# Side-chain edits in a minibinder against an I42 family protease inhibitor

Target, a protease inhibitor I42 family protein: MRRFLCCCIAAFGLSPNCWADKVLTQLEHQKTVVLKPKESLTVKLPTNPSTGYLWFLESSDTQADTLQLTQDWKFIPRDKNQRQPIGDTTWRFTAKQAGEVTLRFIYRKPWQGPEIEPLDIREYRLVVSEQG

Starting design, a helical minibinder of 88 residues: GLEEIKKRLAEIEALFKQYIEELEEDKLEFAIDKMRDHIKEVSQLPEELKKLAFNMFRKLIEALEKRFKGNPEAEKQIKKLAEFLNAQ

In silico complex, binder last:
């Protein structure tokens, strides 16, 4: 009687307490991601803080109506047994009104001024659409 | 601008304080080596930025001292790092 569990597994979108965020990593750089209002998004960027380089979100005044920052950055180490504290820097957002937002993250040493270019940049185009 | 750098330094201070609270002894030497390299780098900044970064490193060294209180070998290494910062 195999088919009975297959039907229940297809209900992953019906799991009452499993709201899985869409997750963007380094690999989704310059990709467009579609969200519905009230959906949540996590940006997760690999970071080795021992290098002195960290990810920072660039501010944008035009984002608040479309996308709300619900958790400012947080560093989560992947493996506490490693000598280097390699892990991920994360941000969480919740989609609000229909619209488009570009999120831009820069990888730099925190004491470097604007005269020094970021070592790396990750950008994501987010489209919030009321149509499902 | 200067306000953006202050914000970044505050975020880093918070991050590394949390990291230090859970830091295992076998990772202390590596952390100290990296802090020393960063202190050397920030010692070359303009005086206002240097002062801000040094204040952050002082607070991180205090966090290390609290974390490893009662460990003579760790306390010796951390004291050397504090002396290095003060000599800059």
């Amino acid at each position: 009687m195999r088919r009975f569990l297959c039907c229940c597994i297809a209900a992953f979108g019906l799991s009452p307490n499993c709201w899985a965020d869409k997750v963007l990593t380094q690999l989704e750089h310059q990709k467009t991601v579609v969200l519905k209002p009230k959906e949540s998004l996590t940006v997760k960027l690999p970071t080795n803080p021992s290098t002195g380089y960290l990810w920072f979100l660039e501010s944008s005044d035009t984002q608040a109506d479309t996308l709300q920052l619900t958790q400012d950055w947080k560093f989560i180490p992947r493996d506490k047994n490693q000598r280097q504290p390699i892990g991920d820097t994360t941000w969480r957002f919740t989609a609000k009104q229909a619209g488009e937002v570009t999120l831009r993250f820069i990888y730099r040493k925190p004491w470097q001024g604007p005269e020094i270019e970021p070592l790396d940049i990750r950008e994501y185009r987010l489209v919030v659409s009321e149509q499902g | 601008g200067l306000e953006e750098i202050k914000k970044r330094l505050a975020e880093i201070e918070a991050l590394f304080k949390q990291y230090i609270e859970e830091l295992e002894e076998d990772k202390l030497e590596f952390a100290i080596d990296k802090m020393r390299d960063h202190i050397k780098e920030v010692s070359q900044l303009p005086e206002e930025l240097k002062k801000l970064a040094f204040n952050m490193f002082r607070k991180l060294i205090e966090a290390l001292e609290k974390r490893f209180k009662g460990n003579p070998e760790a306390e010796k290494q951390i004291k050397k790092l504090a002396e290095f910062l003060n000599a800059q």

The site on the target combines strands and loops. The strands present the hydrophobic residues Leu54, Phe56, Trp73 and Phe75, and the binder's helix 1 lies against them. Nearby are three target loop segments: Pro49 to Gly52, Lys80 to Pro85, and the stretch around Pro110 and Trp111. Helices 1 and 2 of the binder both reach these loops.

All structures and binding effects described here are computational predictions, and none comes from an experimental measurement. Each variant is built on the best design so far, called the reference, and compared with it. The starting design is the first reference.

## The flanks of the site

The first variant combines R8Y in helix 1 with F30H in helix 2, and predicted binding is reduced. In the reference, binder Arg8 lies against target Phe56, Arg108 and Pro110 and forms a hydrogen bond to the backbone of Gln112. Binder Phe30 rests on target Ser50 and Gln84.

The variant has no reliably modelled pose, so its contacts are unknown. Tyrosine removes a positive charge close to target Arg108 but gives up arginine's flexibility, while histidine is smaller and more polar than phenylalanine. Either edit could be responsible, and neither is kept.

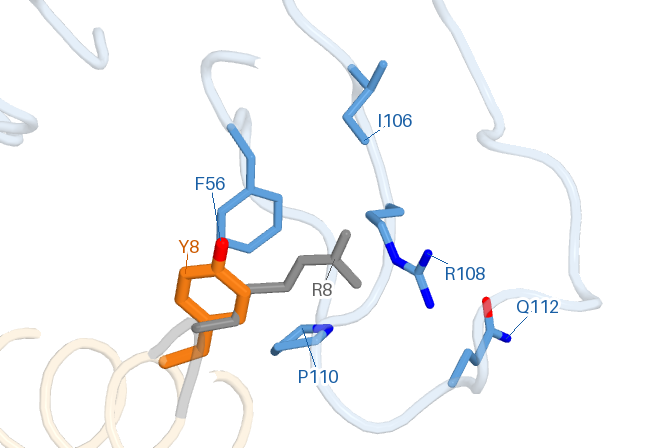
R8Y is shown with target Phe56, Arg108, Pro110 and Gln112, with the old side chain in gray, the new one in orange and target residues in blue. Throughout, dashed lines are the polar contacts of just the one model drawn; a bond that most other predictions lack is treated as absent in the text.

Together, H38S and V42M in helix 2 are predicted to be deleterious. Binder His38 hydrogen-bonds to the backbone of target Ser50, and both it and binder Val42 touch target Trp111. The variant cannot be placed with confidence. Serine may be too short to span the two target loops as histidine does, although its effect cannot be separated from that of the longer methionine.

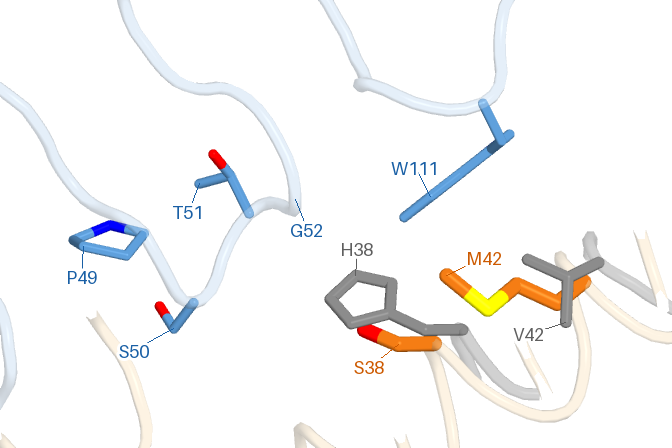
H38S and V42M are shown beside target Pro49 to Gly52 and Trp111.

With L45W, in the loop after helix 2, predicted affinity decreases. Binder Leu45 also leans on target Trp111. No dependable pose emerges for the variant, but one possibility is that a bulky indole does not fit where several binder side chains already converge. The starting design remains the reference.

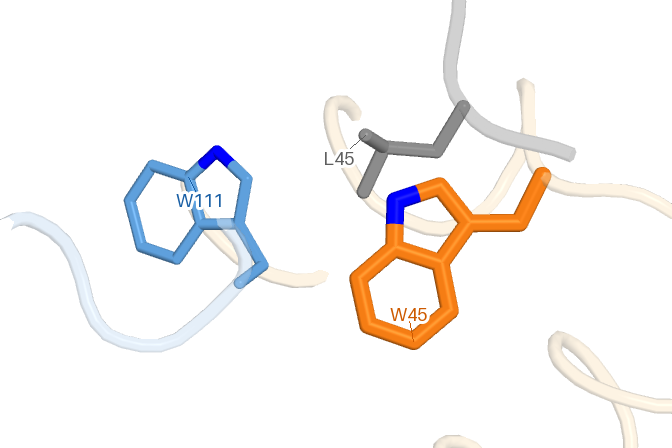
L45W is shown next to target Trp111.

## Helix 1 against the target's strands

E11H changes a residue in helix 1, and predicted binding is greatly improved. Binder Glu11 touches and hydrogen-bonds to target Trp73, but it also holds a negative charge near target Asp72. His11 gives up the hydrogen bond and nestles against target Leu54, Phe56 and Trp73. Along the same helix, Leu9 gains contact with target Trp111 and Ala14 with target Trp73.

The likely explanation is that a compact, largely uncharged ring both relieves the repulsion and suits the aromatic surface. E11H is carried forward in the new reference.

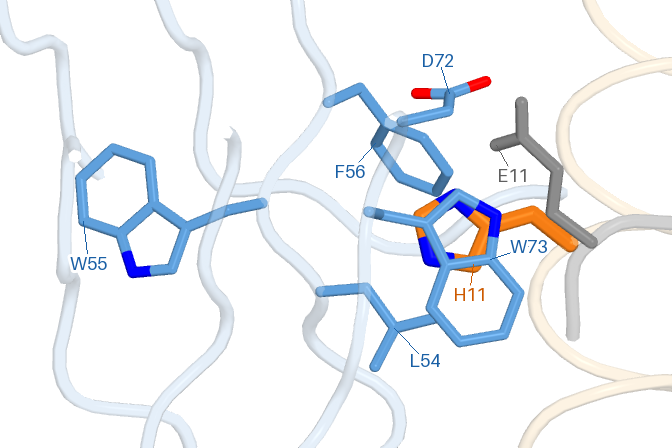
E11H is shown with target Leu54, Phe56, Asp72 and Trp73.

Pairing R8V in helix 1 with K34N in helix 2 sharply reduces predicted binding. In this reference, binder Arg8 lies along target Phe56 and Pro110, whereas binder Lys34 only grazes target Ser50. The variant's pose is uncertain. Arginine's long chain offers a packing surface that valine may be unable to replace, and both new residues are less favorable in helices than the old ones. The loss cannot be assigned to either edit alone.

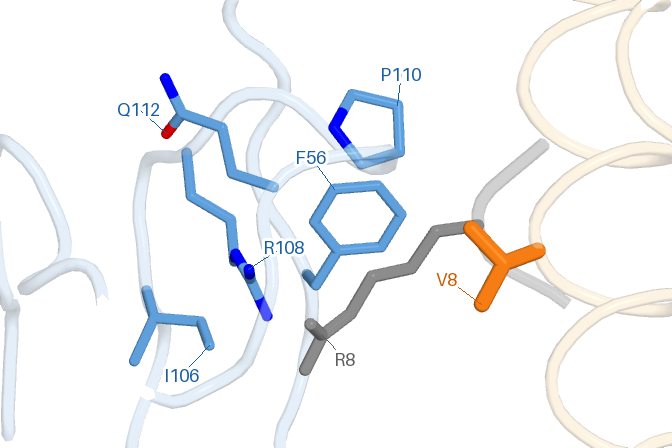
R8V is shown with target Phe56, Ile106, Arg108 and Pro110.

## The target's Pro49 and Pro85 loops

Predicted affinity increases with H38F in helix 2. Binder His38 contacts target Thr51 and Trp111 and hydrogen-bonds to the Ser50 backbone. Phe38 cannot make that bond, but its ring covers target Ser50, Thr51 and Gly52 while still meeting Trp111.

Small loop residues leave their backbone accessible to a flat ring, and here broader packing appears to be worth more than the hydrogen bond. The reference now carries E11H and H38F.

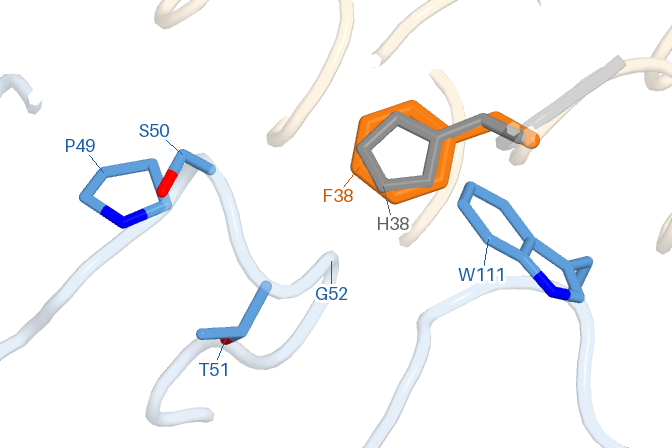
H38F is shown with target Ser50, Thr51, Gly52 and Trp111.

Y19I, in helix 1, is predicted to be strongly deleterious. Binder Tyr19 rests against target Pro85, an example of the common pairing between an aromatic face and a proline ring. The variant yields no trustworthy pose. Isoleucine is hydrophobic but shorter and branched, so the result suggests that reach or ring shape matters here.

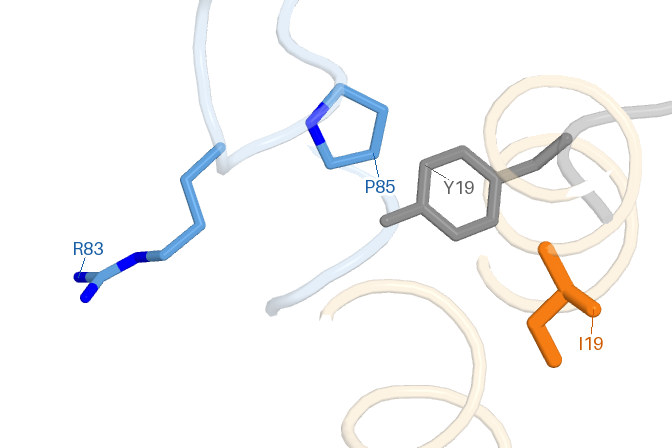
Y19I is laid onto the earlier design's pose, near target Arg83 and Pro85.

Adding a hydroxyl to helix 1 through F16Y causes a large decrease in predicted affinity. Binder Phe16 sits against target Pro49. Tyr16 keeps that contact and adds a hydrogen bond to the Pro49 backbone, while binder Phe38 loses touch with target Ser50.

These small changes do not readily explain so large an effect. The hydroxyl may be costly to bury or may nudge the loop. In either case, an added hydrogen bond does not guarantee a better design.

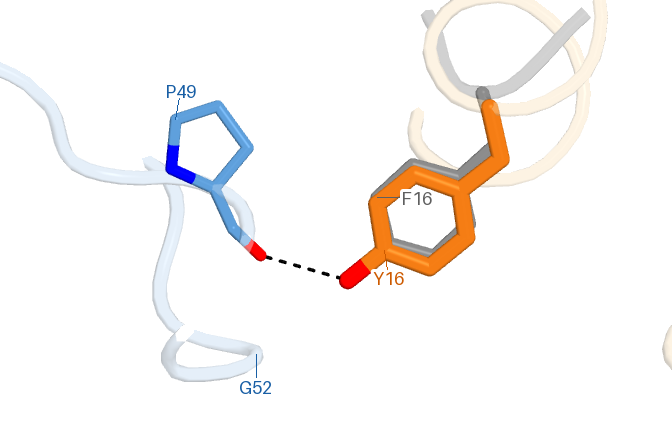
F16Y is shown beside target Pro49 and Gly52.

## The binder's rings across the interface

When H11F is made in helix 1, predicted binding is greatly reduced. Phe11 retains the contacts of His11 with target Phe56 and Trp73 but loses Leu54. Binder Leu9, Ala14 and Phe16 also part from target Trp111, Trp73 and Pro49, respectively. New hydrogen bonds from binder Arg8 and Tyr19 to the backbones of target Gln112 and Arg83 evidently do not compensate.

Changes so widely spread suggest that the larger ring reseats the helix. Histidine's size and polarity may suit this spot beside target Asp72 better than either glutamate or phenylalanine.

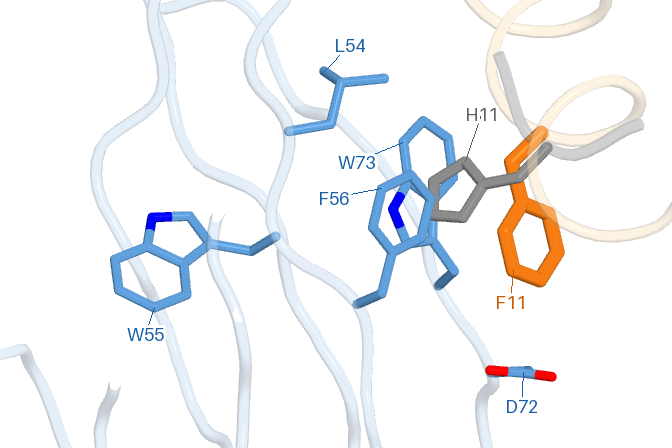
H11F is shown with target Leu54, Phe56, Asp72 and Trp73.

F38A trims a helix 2 side chain to a methyl group, and predicted affinity decreases steeply. Binder Phe38 bridges target Ser50 to Gly52 and Trp111. The variant has no well-defined pose, but alanine would presumably leave that space empty.

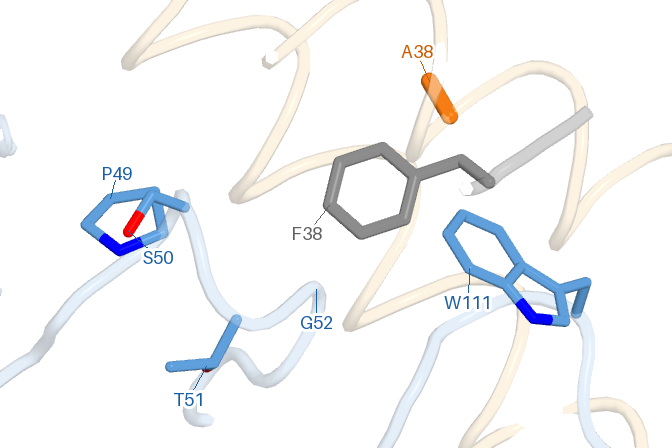
F38A is laid onto the earlier design's pose, with target Pro49 to Gly52 and Trp111.

The helix 2 edit F30V is predicted to be highly deleterious. Binder Phe30 reaches target Ser50, Arg83 and Gln84, whereas Val30 makes no lasting contact with the target. Helix 1 is affected too: Ile12 gains target Gly52, but His11 loses target Leu54, Ala14 loses target Trp73, and Gln18 loses its hydrogen bond to the target Phe75 backbone. By spanning two loops, the ring probably helps to position the whole binder.

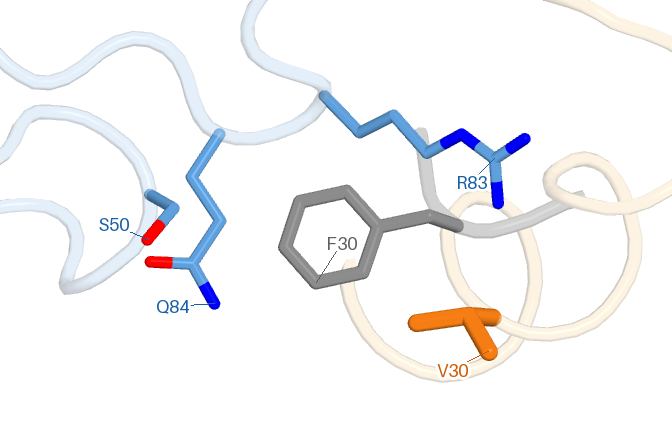
F30V is shown with target Ser50, Arg83 and Gln84.

In helix 3, F57V markedly reduces predicted binding. Binder Phe57 only brushes target Trp111, and Val57 has no consistent target contact. That direct loss is small, but binder Leu9, His11 and Phe38 also lose their respective contacts with target Trp111, Leu54 and Ser50. Phe57 may therefore act mainly as a support for the helices that face the target.

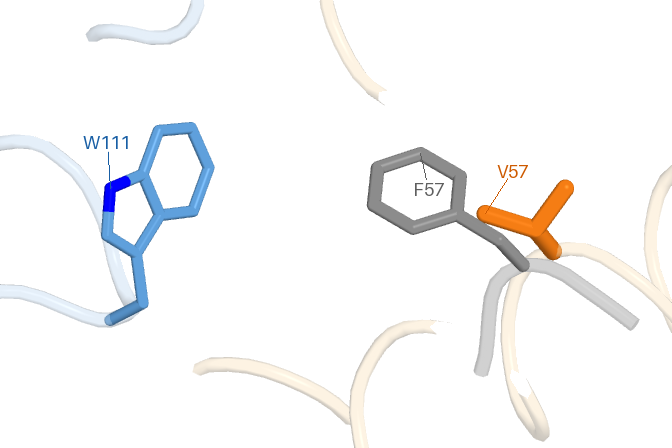
F57V is shown near target Trp111.

## Around the target's Trp111 loop

A variant with E41I in helix 2 and L49W in helix 3 has much lower predicted affinity. Binder Glu41 lies against target Lys109 and Trp111, forming a salt bridge with the first and a hydrogen bond with the second. Binder Leu49 is at the very edge of contact with target Trp111.

The variant cannot be positioned reliably. Isoleucine can make neither polar interaction and tryptophan may crowd the loop, but their separate effects are unknown.

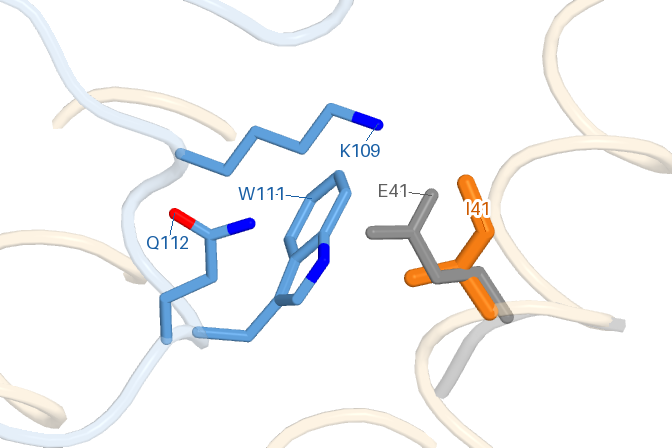
E41I is laid onto the earlier design's pose, with target Lys109, Trp111 and Gln112.

F38N puts a small amide in helix 2, and predicted binding is strongly reduced. Asn38 still touches target Trp111, but it trades the ring's packing over Ser50 to Gly52 for hydrogen bonds to the target's Thr51 backbone and Lys109. Binder Ile12, Phe16 and Tyr19 gain contacts on the target's Pro49 loop, while binder Leu9, Phe30 and Glu41 lose packing against target Trp111, Arg83 and Lys109, respectively.

As the comparison with histidine also suggests, polar bonds seem a poor substitute for a broad nonpolar ring at position 38.

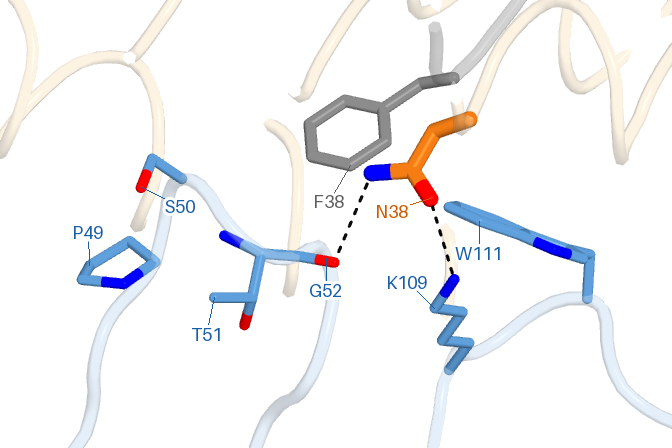
F38N is shown with target Pro49 to Gly52, Lys109 and Trp111.

The combination of I12A in helix 1 and L49R in helix 3 is predicted to be beneficial. Binder Ile12 touches target Leu54 and Pro110, and Ala12 keeps only Pro110. Where binder Leu49 skims target Trp111, Arg49 forms a salt bridge with target Glu115. Binder Arg8 gains packing against target Arg108 and binder Met56 against target Trp111, although binder His11 loses target Leu54.

Alanine may let helix 1 settle more comfortably, and a long polar side chain may suit position 49 better than leucine. Neither edit is tested alone, so the credit belongs to the pair. Both join E11H and H38F in the reference.

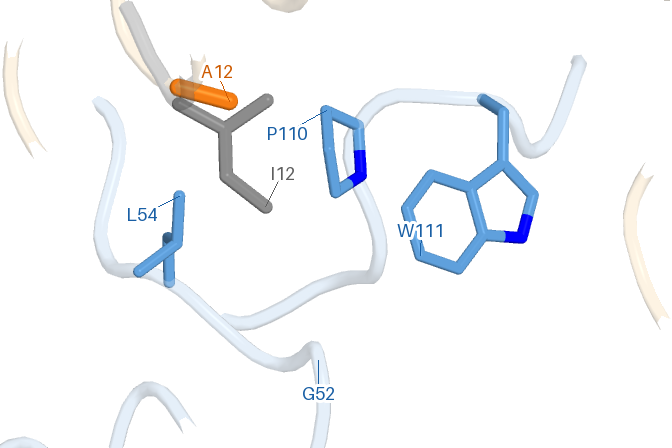
I12A is shown with target Gly52, Leu54, Pro110 and Trp111.

Predicted binding is essentially unchanged by R49Q in helix 3. The salt bridge to target Glu115 disappears, and binder Gln49 makes only glancing contact with target Trp111, Gln112, Gly113 and Glu115. The bridge thus seems dispensable, perhaps because water competes for the charges. The preceding gain could come from Ala12, from replacing leucine with a polar residue, or from both. The reference keeps Arg49.

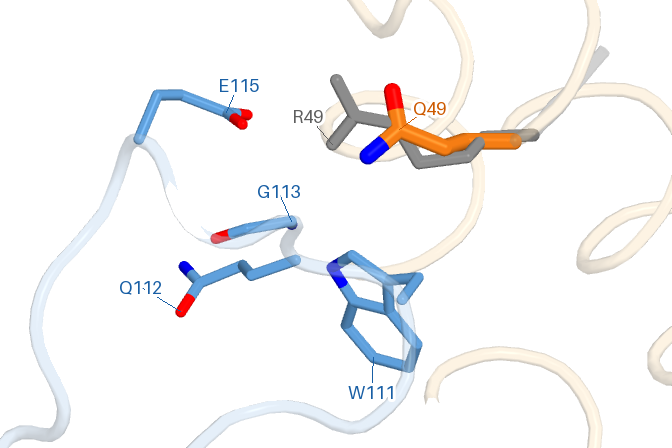
R49Q is shown with target Trp111, Gln112, Gly113 and Glu115.

V42R, in helix 2, is predicted to be about neutral. Binder Val42 touches target Trp111, while Arg42 finds no stable partner on the target. With other binder residues surrounding that tryptophan, the valine contact may contribute little. The edit is not carried forward.

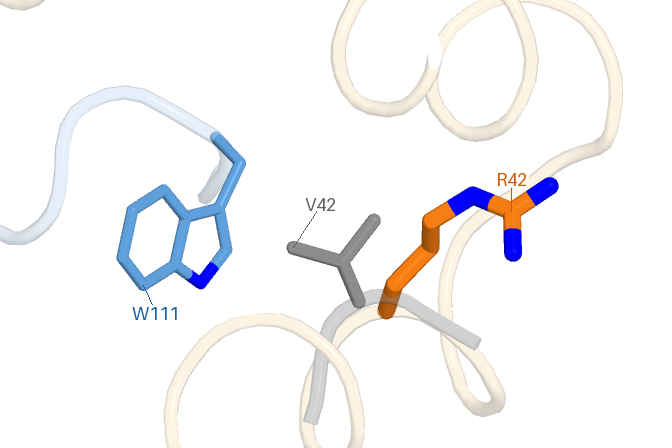
V42R is shown next to target Trp111.

## Along the target's Arg83 to Pro85 segment

With Y19F in helix 1 and F30V in helix 2, predicted affinity decreases greatly. In the reference, binder Tyr19 meets target Pro85, and binder Phe30 meets target Ser50, Arg83 and Gln84. No convincing pose is obtained for the variant. F30V alone is predicted to be very harmful in an earlier reference, which makes it a plausible cause, and the value of the tyrosine hydroxyl remains unresolved.

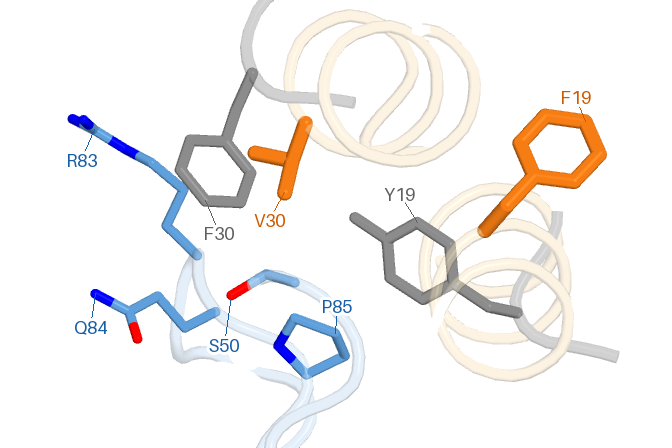
Y19F and F30V are laid onto the earlier design's pose, with target Ser50, Arg83, Gln84 and Pro85.

## The whole interface

The best design overall carries E11H, I12A, H38F and L49R. Its predicted binding is greatly improved over the start, and its interface is modelled with confidence.

Final sequence: GLEEIKKRLAHAEALFKQYIEELEEDKLEFAIDKMRDFIKEVSQLPEERKKLAFNMFRKLIEALEKRFKGNPEAEKQIKKLAEFLNAQ

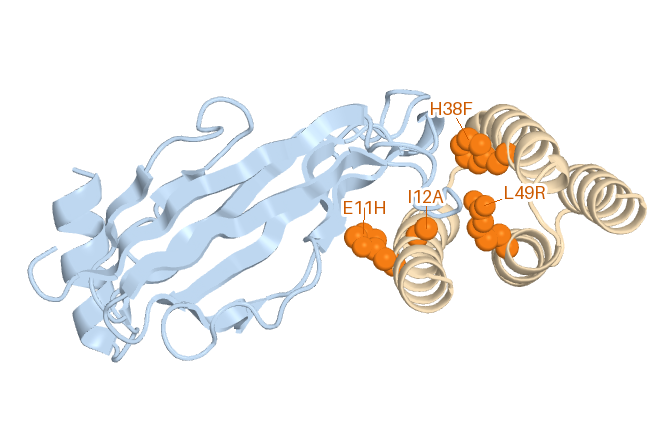
The final complex is shown with the target in pale blue, the binder in pale orange and the side chains that differ from the start as orange spheres.

Against the target's strands, the predictions favor histidine at binder position 11, beside target Phe56 and Trp73, over either an acid near Asp72 or a larger nonpolar ring. Against the loops they favor aromatic side chains: binder Phe16 on target Pro49, binder Tyr19 on target Pro85, binder Phe30 across target Ser50, Arg83 and Gln84, and binder Phe38 between target Thr51, Gly52 and Trp111.

Around target Trp111, the predictions also favor keeping binder Leu45 and Phe57, while position 42 tolerates arginine. Paired edits give less direct support for binder Arg8, for Glu41 opposite target Lys109, and for a small residue at position 12 together with a polar one at 49, where arginine and glutamine do about equally well.

The changes to avoid, by these predictions, are replacing the binder's interface rings with smaller side chains, adding a hydroxyl at position 16, placing tryptophan at 45, and trading broad packing at 38 for extra hydrogen bonds.